# Designing a minibinder against ribose-5-phosphate isomerase B

An isoleucine in a loop, with an aspartate beside it and a histidine close by, marks the site on ribose-5-phosphate isomerase B from Gemmatimonadota that this 92-residue minibinder is designed to cover. All structures here are computer models, and all binding effects are predictions drawn from them, not measurements.

Target sequence: MAHPGERIPIASDHAGFELKERLRTVLSEMGYSVDDIGTHSTASTDYPDYAHPLSQQVSDGAVQRGVLLCGTGLGMSYVANRYPGVRAAVSWSPEIAALARKHNDANVLVLPARFVSDEDAIAILRTWLETPFEGGRHQGRVAKIEQTNEHGDDTPGSGA

Starting binder: SERERRREERKDYIRSSRTRASWLIRKASGERRNPRAIIAYIESVIETFALDPETKAYFKSRIREAGSDMRRAVEILRRLLERAEEELRELQ

In silico complex, binder last:
């Protein structure tokens, strides 16, 4: 469900830059408060430099959701999913974005900028933003994601 | 207006640098392994900030001089963060 004024961080590497600029406009038009972390040009960049700050904010609960873009989406998803409580989903269609929300409570949308058109990316974004998590049996399954031996903090859902 | 648009664009660029500096502070404050690698990483990220070249060169040099002293690196990053916040205030 859309939240007027909700703060949405967005970040990309160079491969996702042009799509990110288009999606910033879409998010603003939908009423979100956009926090553009970069990059700010097509000059070559390292995607972790942008994924880390965004993923930390979601993990800490400072924001509810975020959007990451790179060429394939894979690198951004690797970084984001290292953060406790972050569920980053690479989505290449509105259908997968809806299921990522409904079943997996995805809180970071990752777009593969080289593999989706602007029109598809906008549809994916709108679907992802507007589709609620279903809860129920999915809640218990999602909670098990955090049962790893590598997290230093035993508090469920905390990124601190 | 064109001047107002460029001012808003500049504020956005500084905000992104502030966000990334805040994350670097968090990283430097918690890291206990490979401090030399973290210092090199911080240096490379500062290069991407929306600050004038002389300011970037200054902070990169200060971070390099910290070597493996992560407390000093955090202090330097906090000064960089304050610089970014000052520039935002001046653009208000």
């Amino acid at each position: 469900m859309a939240h007027p004024g909700e703060r949405i961080p967005i970040a990309s590497d160079h491969a996702g830059f042009e799509l990110k600029e288009r999606l910033r406009t879409v998010l603003s038009e939908m009423g979100y408060s956009v926090d553009d972390i970069g990059t700010h040009s097509t000059a070559s960049t390292d995607y972790p430099d942008y994924a880390h700050p965004l993923s930390q904010q979601v993990s800490d609960g400072a924001v509810q959701r975020g959007v990451l873009l790179c060429g394939t989406g894979l690198g951004m998803s690797y970084v984001a999913n290292r953060y406790p409580g972050v569920r980053a989903a690479v989505s290449w269609s509105p259908e997968i974005a809806a299921l990522a929300r409904k079943h997996n409570d995805a809180n970071v949308l990752v777009l593969p900028a080289r593999f989706v058109s602007d029109e598809d990316a906008i549809a994916i974004l709108r679907t992802w933003l507007e589709t609620p998590f279903e809860g129920g049996r999915h809640q218990g399954r999602v909670a098990k994601i955090e049962q790893t031996n590598e997290h230093g903090d035993d508090t469920p859902g905390s990124g601190a | 207006s064109e001047r107002e648009r460029r001012r808003e664009e500049r504020k956005d660029y500084i905000r992104s640098s502030r966000t990334r500096a805040s994350w670097l502070i968090r990283k430097a404050s918690g890291e206990r392994r490979n401090p030399r690698a973290i210092i090199a990483y911080i240096e490379s990220v500062i290069e991407t900030f929306a600050l004038d070249p002389e300011t970037k060169a200054y902070f990169k040099s200060r971070i390099r001089e910290a070597g493996s002293d992560m407390r000093r690196a955090v202090e330097i990053l906090r000064r960089l963060l304050e610089r970014a916040e000052e520039e935002l205030r001046e653009l208000q």

Each mutant is made from, and compared with, the incumbent, meaning the best design so far. Substitutions are always in the binder.

## 1. W23F

Binder W23, in helix 1, lies against target H52, P53 and Q56 and hydrogen-bonds to target Y83. What is the binding outcome of W23F?

Prediction: Impaired binding. The mutant has no reliable modelled pose and is dropped. Phenylalanine is smaller and lacks the indole NH, so it probably covers this stretch of target helix less well.

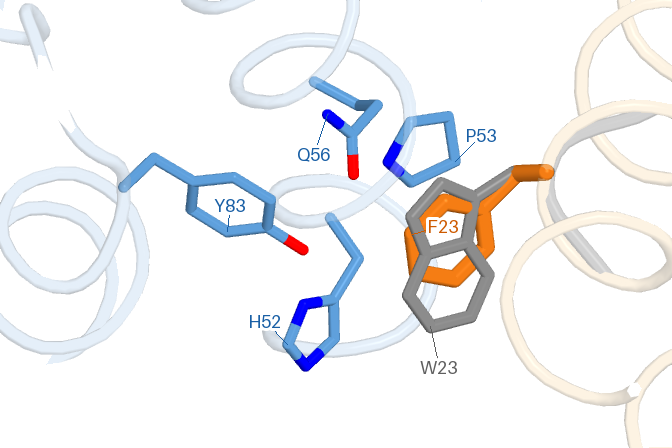
W23F overlaid on the incumbent's pose near target H52, P53, Q56 and Y83, with the old side chain gray, the new one orange and target residues blue. Only one of the repeated predictions is pictured each time, with dashes for its possible hydrogen bonds; some don't hold up in repeat predictions, and the text doesn't count them.

## 2. S16T and R26K

In helix 1, S16 touches target I37 and H40, hydrogen-bonding to the latter. R26 rests on target Q56 and forms a salt bridge with D60. How do S16T and R26K compare with the incumbent?

Prediction: Likely impaired, so neither stays. The model cannot place this mutant with confidence. Threonine's extra methyl may crowd the target loop, or the shorter lysine may reach D60 less well.

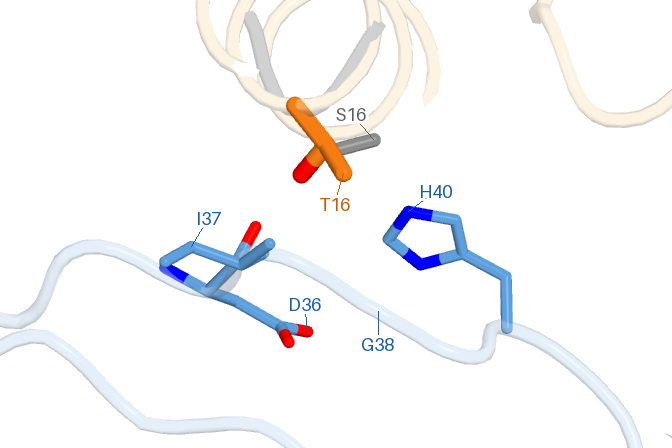
S16T overlaid on the incumbent's pose beside target D36, I37, G38 and H40.

## 3. D12E and T48D

Binder D12, in helix 1, forms a salt bridge with target R24, while T48 in helix 2 has no consistent partner. Do D12E and T48D help, hurt or leave binding alone?

Prediction: They hurt, and the pair is set aside. The mutant's position on the target is uncertain. Both new side chains are acidic, which may suit a site containing D36 and D49 poorly, though neither can be blamed individually.

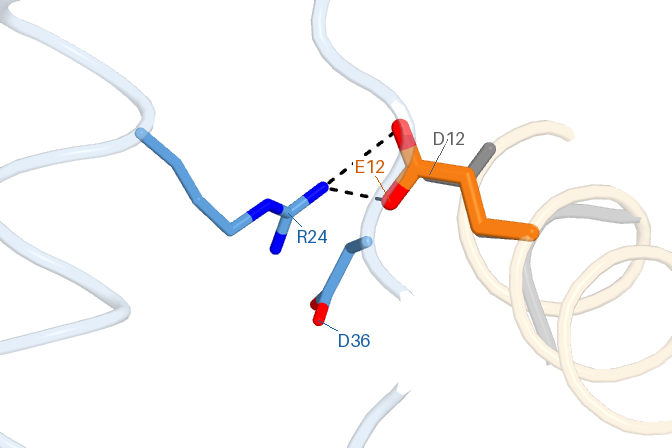
D12E with target R24 and D36.

## 4. T48F

Binder T48 makes no lasting contact with the target from helix 2. What happens to binding with the large aromatic substitution T48F?

Prediction: Impaired binding, and threonine stays. No dependable pose emerges, and since the old residue has no contact to lose, the contacts do not explain the result.

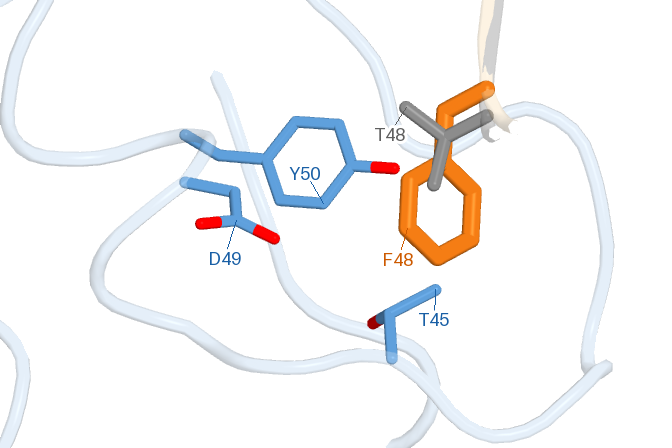
T48F overlaid on the incumbent's pose near target T45, D49 and Y50.

## 5. T19S

From helix 1, binder T19 leans on target I37. How is T19S expected to fare against the incumbent?

Prediction: Likely impaired, and it is not kept. The binding arrangement is unresolved. Serine retains the hydroxyl but lacks the methyl group, which suggests that nonpolar contact with I37 is what counts here.

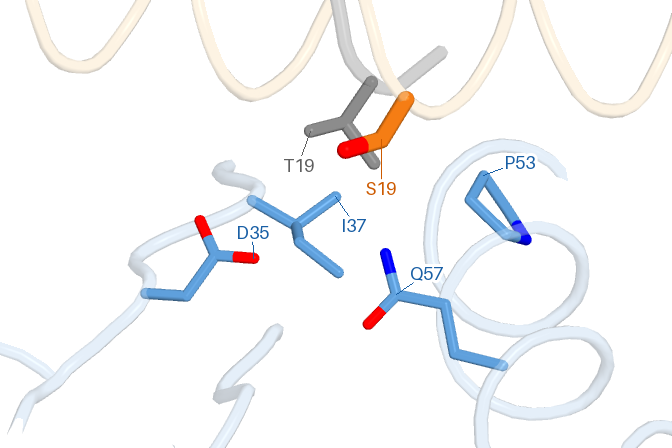
T19S overlaid on the incumbent's pose with target D35, I37, P53 and Q57.

## 6. D12N

The aspartate at binder position 12 pairs with target R24. Is D12N, which removes the charge at nearly constant size, helpful, harmful or neutral?

Prediction: Helpful, and this mutant becomes the incumbent. The salt bridge disappears, and N12 instead touches and hydrogen-bonds to target D36. An amide can donate a hydrogen bond to a carboxylate that aspartate would repel, which plausibly outweighs the lost ion pair.

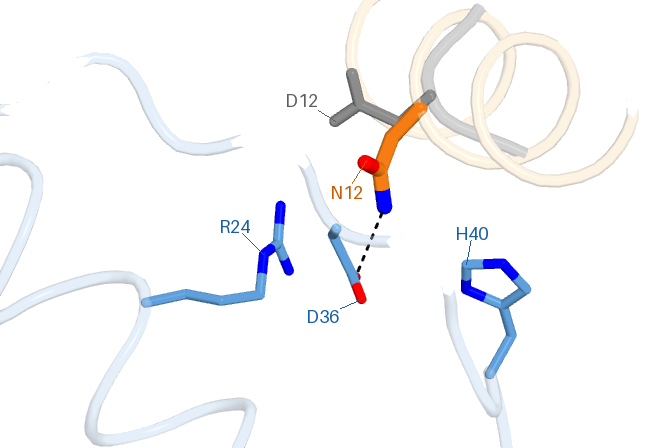
D12N among target R24, D36 and H40.

## 7. S16D and V45N

Binder S16 meets target I37 and hydrogen-bonds to H40, while V45 in helix 2 only grazes target D49. What is the binding outcome of S16D with V45N?

Prediction: Greatly impaired binding, so both are discarded. No trustworthy pose is found. A larger, negative side chain near target D36 is a plausible cause, but asparagine is also a poorer helix former than many residues and may contribute at position 45.

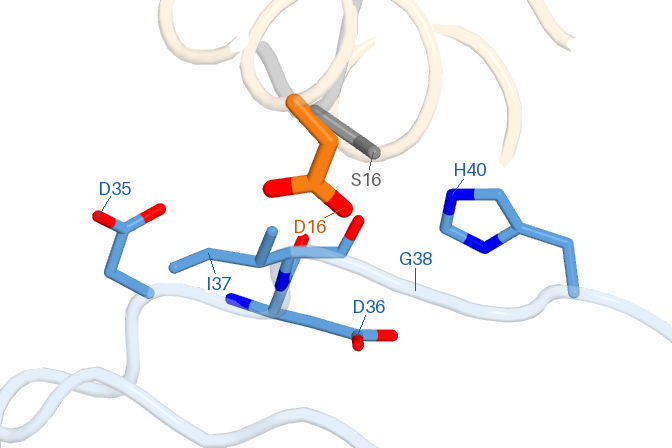
S16D overlaid on the incumbent's pose beside target D35, D36, I37 and H40.

## 8. N12Y and T19W

Along helix 1, N12 hydrogen-bonds to target D36 and T19 sits against target I37. Where do N12Y and T19W leave the design relative to the incumbent?

Prediction: Likely much impaired, and the incumbent stands. The model settles on no clear complex. Two bulky rings replace compact side chains, and either could hold the helix away from the target.

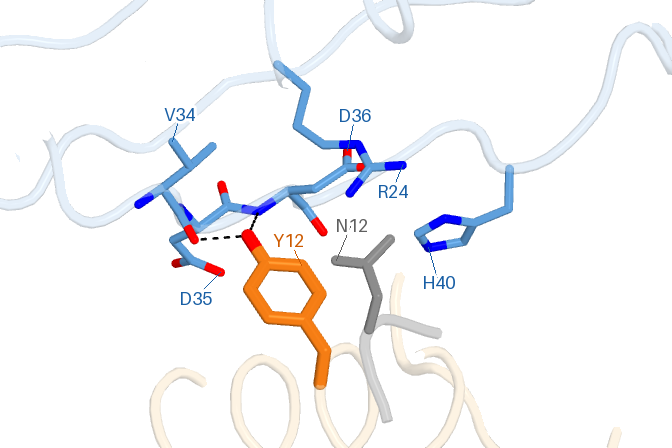
N12Y near target R24, D35, D36 and H40.

## 9. R20Y and R33H

In the incumbent, R20 of helix 1 lies across target I37 and Y50, and the binder's loop residue R33 touches target D154. Do R20Y and R33H help, hurt or make no difference?

Prediction: They hurt badly, and both arginines remain. The mutant cannot be positioned reliably. A rigid ring may fit between I37 and Y50 less well than a flexible arginine, and the pair also removes positive charge facing an acidic target. Their effects cannot be separated.

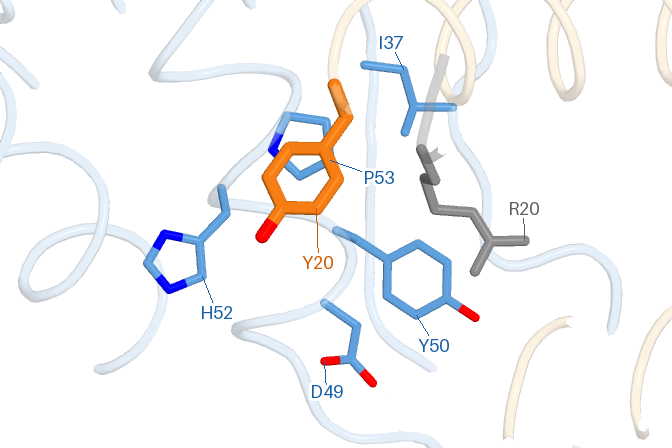
R20Y overlaid on the incumbent's pose with target I37, D49, Y50 and P53.

## 10. W23Y and A73L

Binder W23 covers target H52, P53 and Q56, whereas A73 in helix 4 has no regular target contact. What do W23Y and A73L do to binding?

Prediction: Greatly impaired binding, and neither is carried forward. The pose is again in doubt. As with W23F, a single ring may be a poor replacement for the broad indole, though the larger leucine could also disturb the binder's own packing.

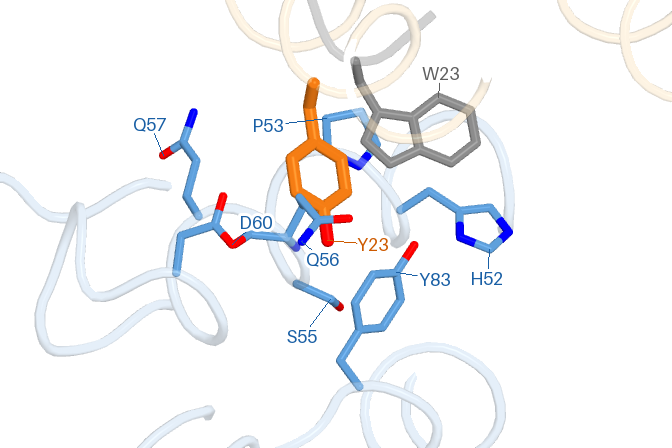
W23Y overlaid on the incumbent's pose near target H52, P53, Q56 and Y83.

## 11. A84L

Binder A84 sits in helix 4, away from the target. What is expected of A84L relative to the incumbent?

Prediction: Likely improved, making this the new incumbent. L84 has no stable target contact either, so the interface does not explain the gain. Better packing among the binder's helices is one possibility.

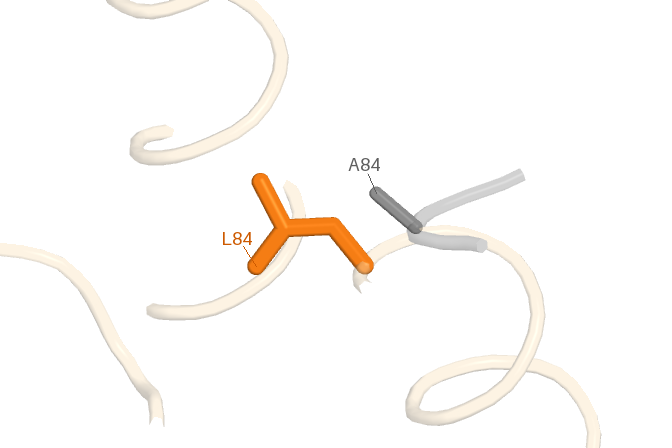
A84L, with no target residue close enough to be drawn.

## 12. Y13F and Y41R

Binder Y13 in helix 1 rests on target H40, and Y41 in helix 2 hydrogen-bonds to target D49. Do Y13F and Y41R rate as helpful, harmful or neutral?

Prediction: Helpful, and both enter the incumbent. F13 keeps the H40 contact without a hydroxyl. R41 forms a salt bridge with D49 and a hydrogen bond to target H52. Binder V45 now settles against D49, and S16 gains packing on H40. The new charge pair is an appealing explanation, but neither substitution is tested alone.

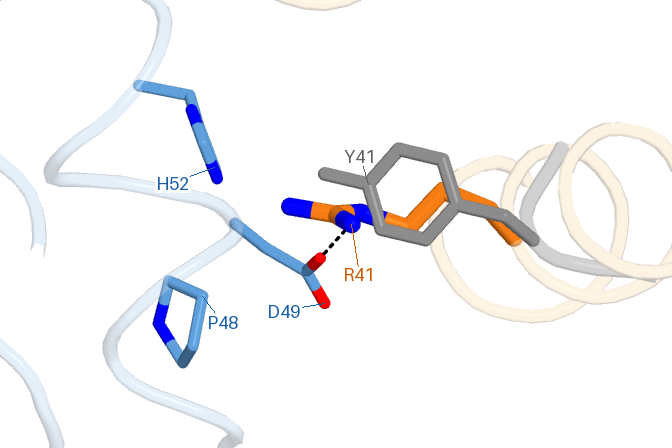
Y41R with target P48, D49 and H52.

## 13. S16N

Binder S16 nestles against target I37 and H40 and hydrogen-bonds to the histidine. What is the binding outcome of S16N?

Prediction: Greatly impaired binding, and the substitution is rejected. No convincing pose remains. Asparagine is neutral and can still form hydrogen bonds, so its size is the likelier problem. Crowding would also fit the mutants carrying threonine or aspartate here.

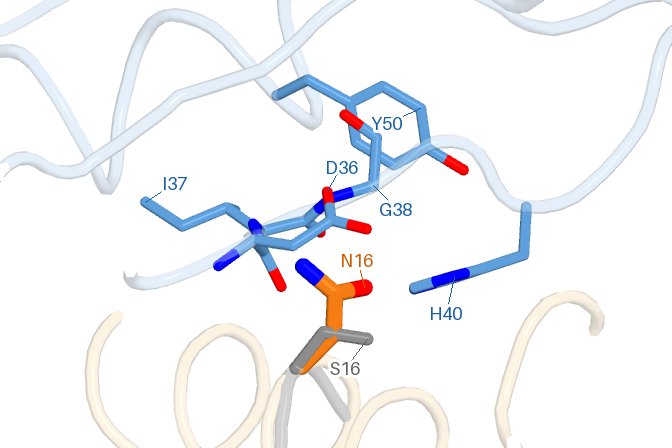
S16N overlaid on the incumbent's pose beside target D36, I37, G38 and H40.

## 14. T19V

Binder T19 presses on target I37. How does T19V, which trades the hydroxyl for a methyl, compare with the incumbent?

Prediction: Likely comparable, so the incumbent keeps its place. V19 still touches I37, although the salt bridge between binder R41 and target D49 is lost in this model. Taken with T19S, this suggests that the branched shape matters more than the hydroxyl.

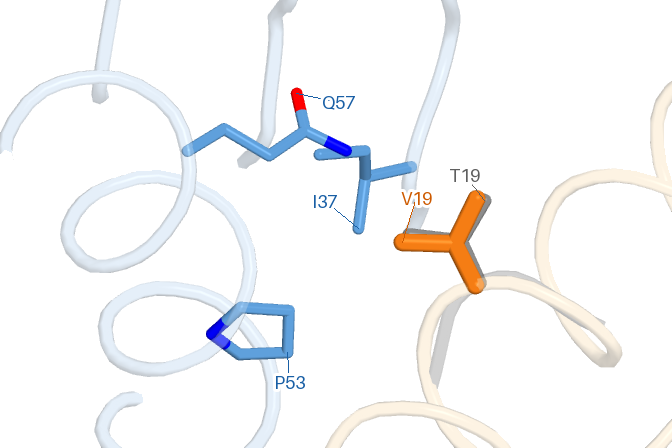
T19V with target I37, P53 and Q57.

## 15. S16G and D52E

Binder S16 contacts target I37 and H40, with a hydrogen bond to H40, while binder D52 lies in a loop without a steady target partner. Do S16G and D52E help, hurt or have no effect?

Prediction: They help, and both are adopted. G16 only brushes target D36, I37 and H40, and E52 still makes no consistent contact. Removing the side chain may let helix 1 sit more comfortably against the loop, in keeping with the poorer results for larger residues here. A contribution from D52E cannot be excluded.

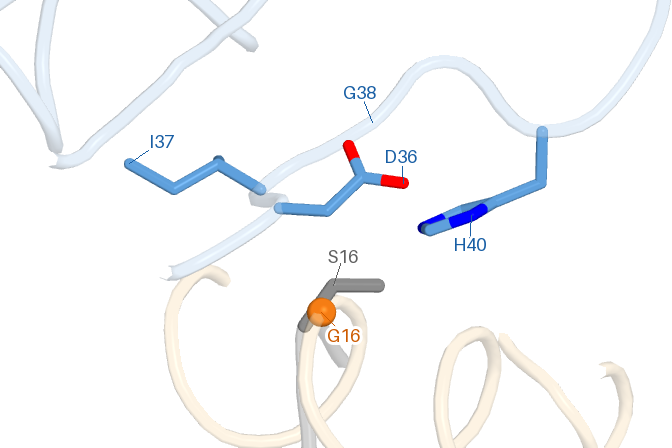
S16G beside target D36, I37, G38 and H40.

## What does this target want from a binder?

The best design is the mutant from trial 15, which carries D12N, Y13F, S16G, Y41R, D52E and A84L. It is predicted to bind far better than the starting binder, and its interface is modelled with confidence.

Final binder: SERERRREERKNFIRGSRTRASWLIRKASGERRNPRAIIARIESVIETFALEPETKAYFKSRIREAGSDMRRAVEILRRLLERLEEELRELQ

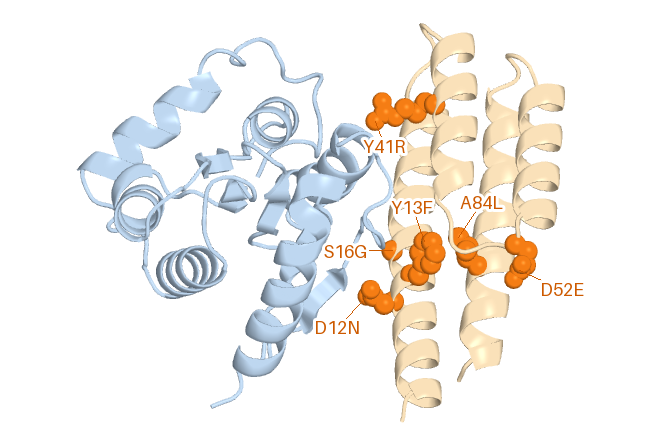
The whole final complex, with the target pale blue, the binder pale orange and side chains that differ from the start as orange spheres.

Helix 1 carries most of the interface. Facing the target loop, the predictions favor a compact, neutral hydrogen-bond donor at binder position 12 for D36, an aromatic ring at 13 for H40, very little bulk at 16, and threonine or valine at 19 for I37.

Further along, the best design keeps R20, which lies on target I37 and Y50 and hydrogen-bonds to the I37 backbone. The predictions favor tryptophan at 23 over target H52, P53 and Q56, while R26 touches Q56 and pairs with D60. From helix 2, R41 offers target D49 a positive partner, with V45 packed alongside. Leucine at 84 is favored despite lying outside the interface.

The clearest things to avoid, on these predictions, are asparagine at 16, serine at 19, phenylalanine at 23 or 48, and aspartate at 12. Other enlargements at 16, large rings at 12, 19 or 20, and added negative charge near the target's aspartates also look unfavorable, though that evidence comes from paired substitutions.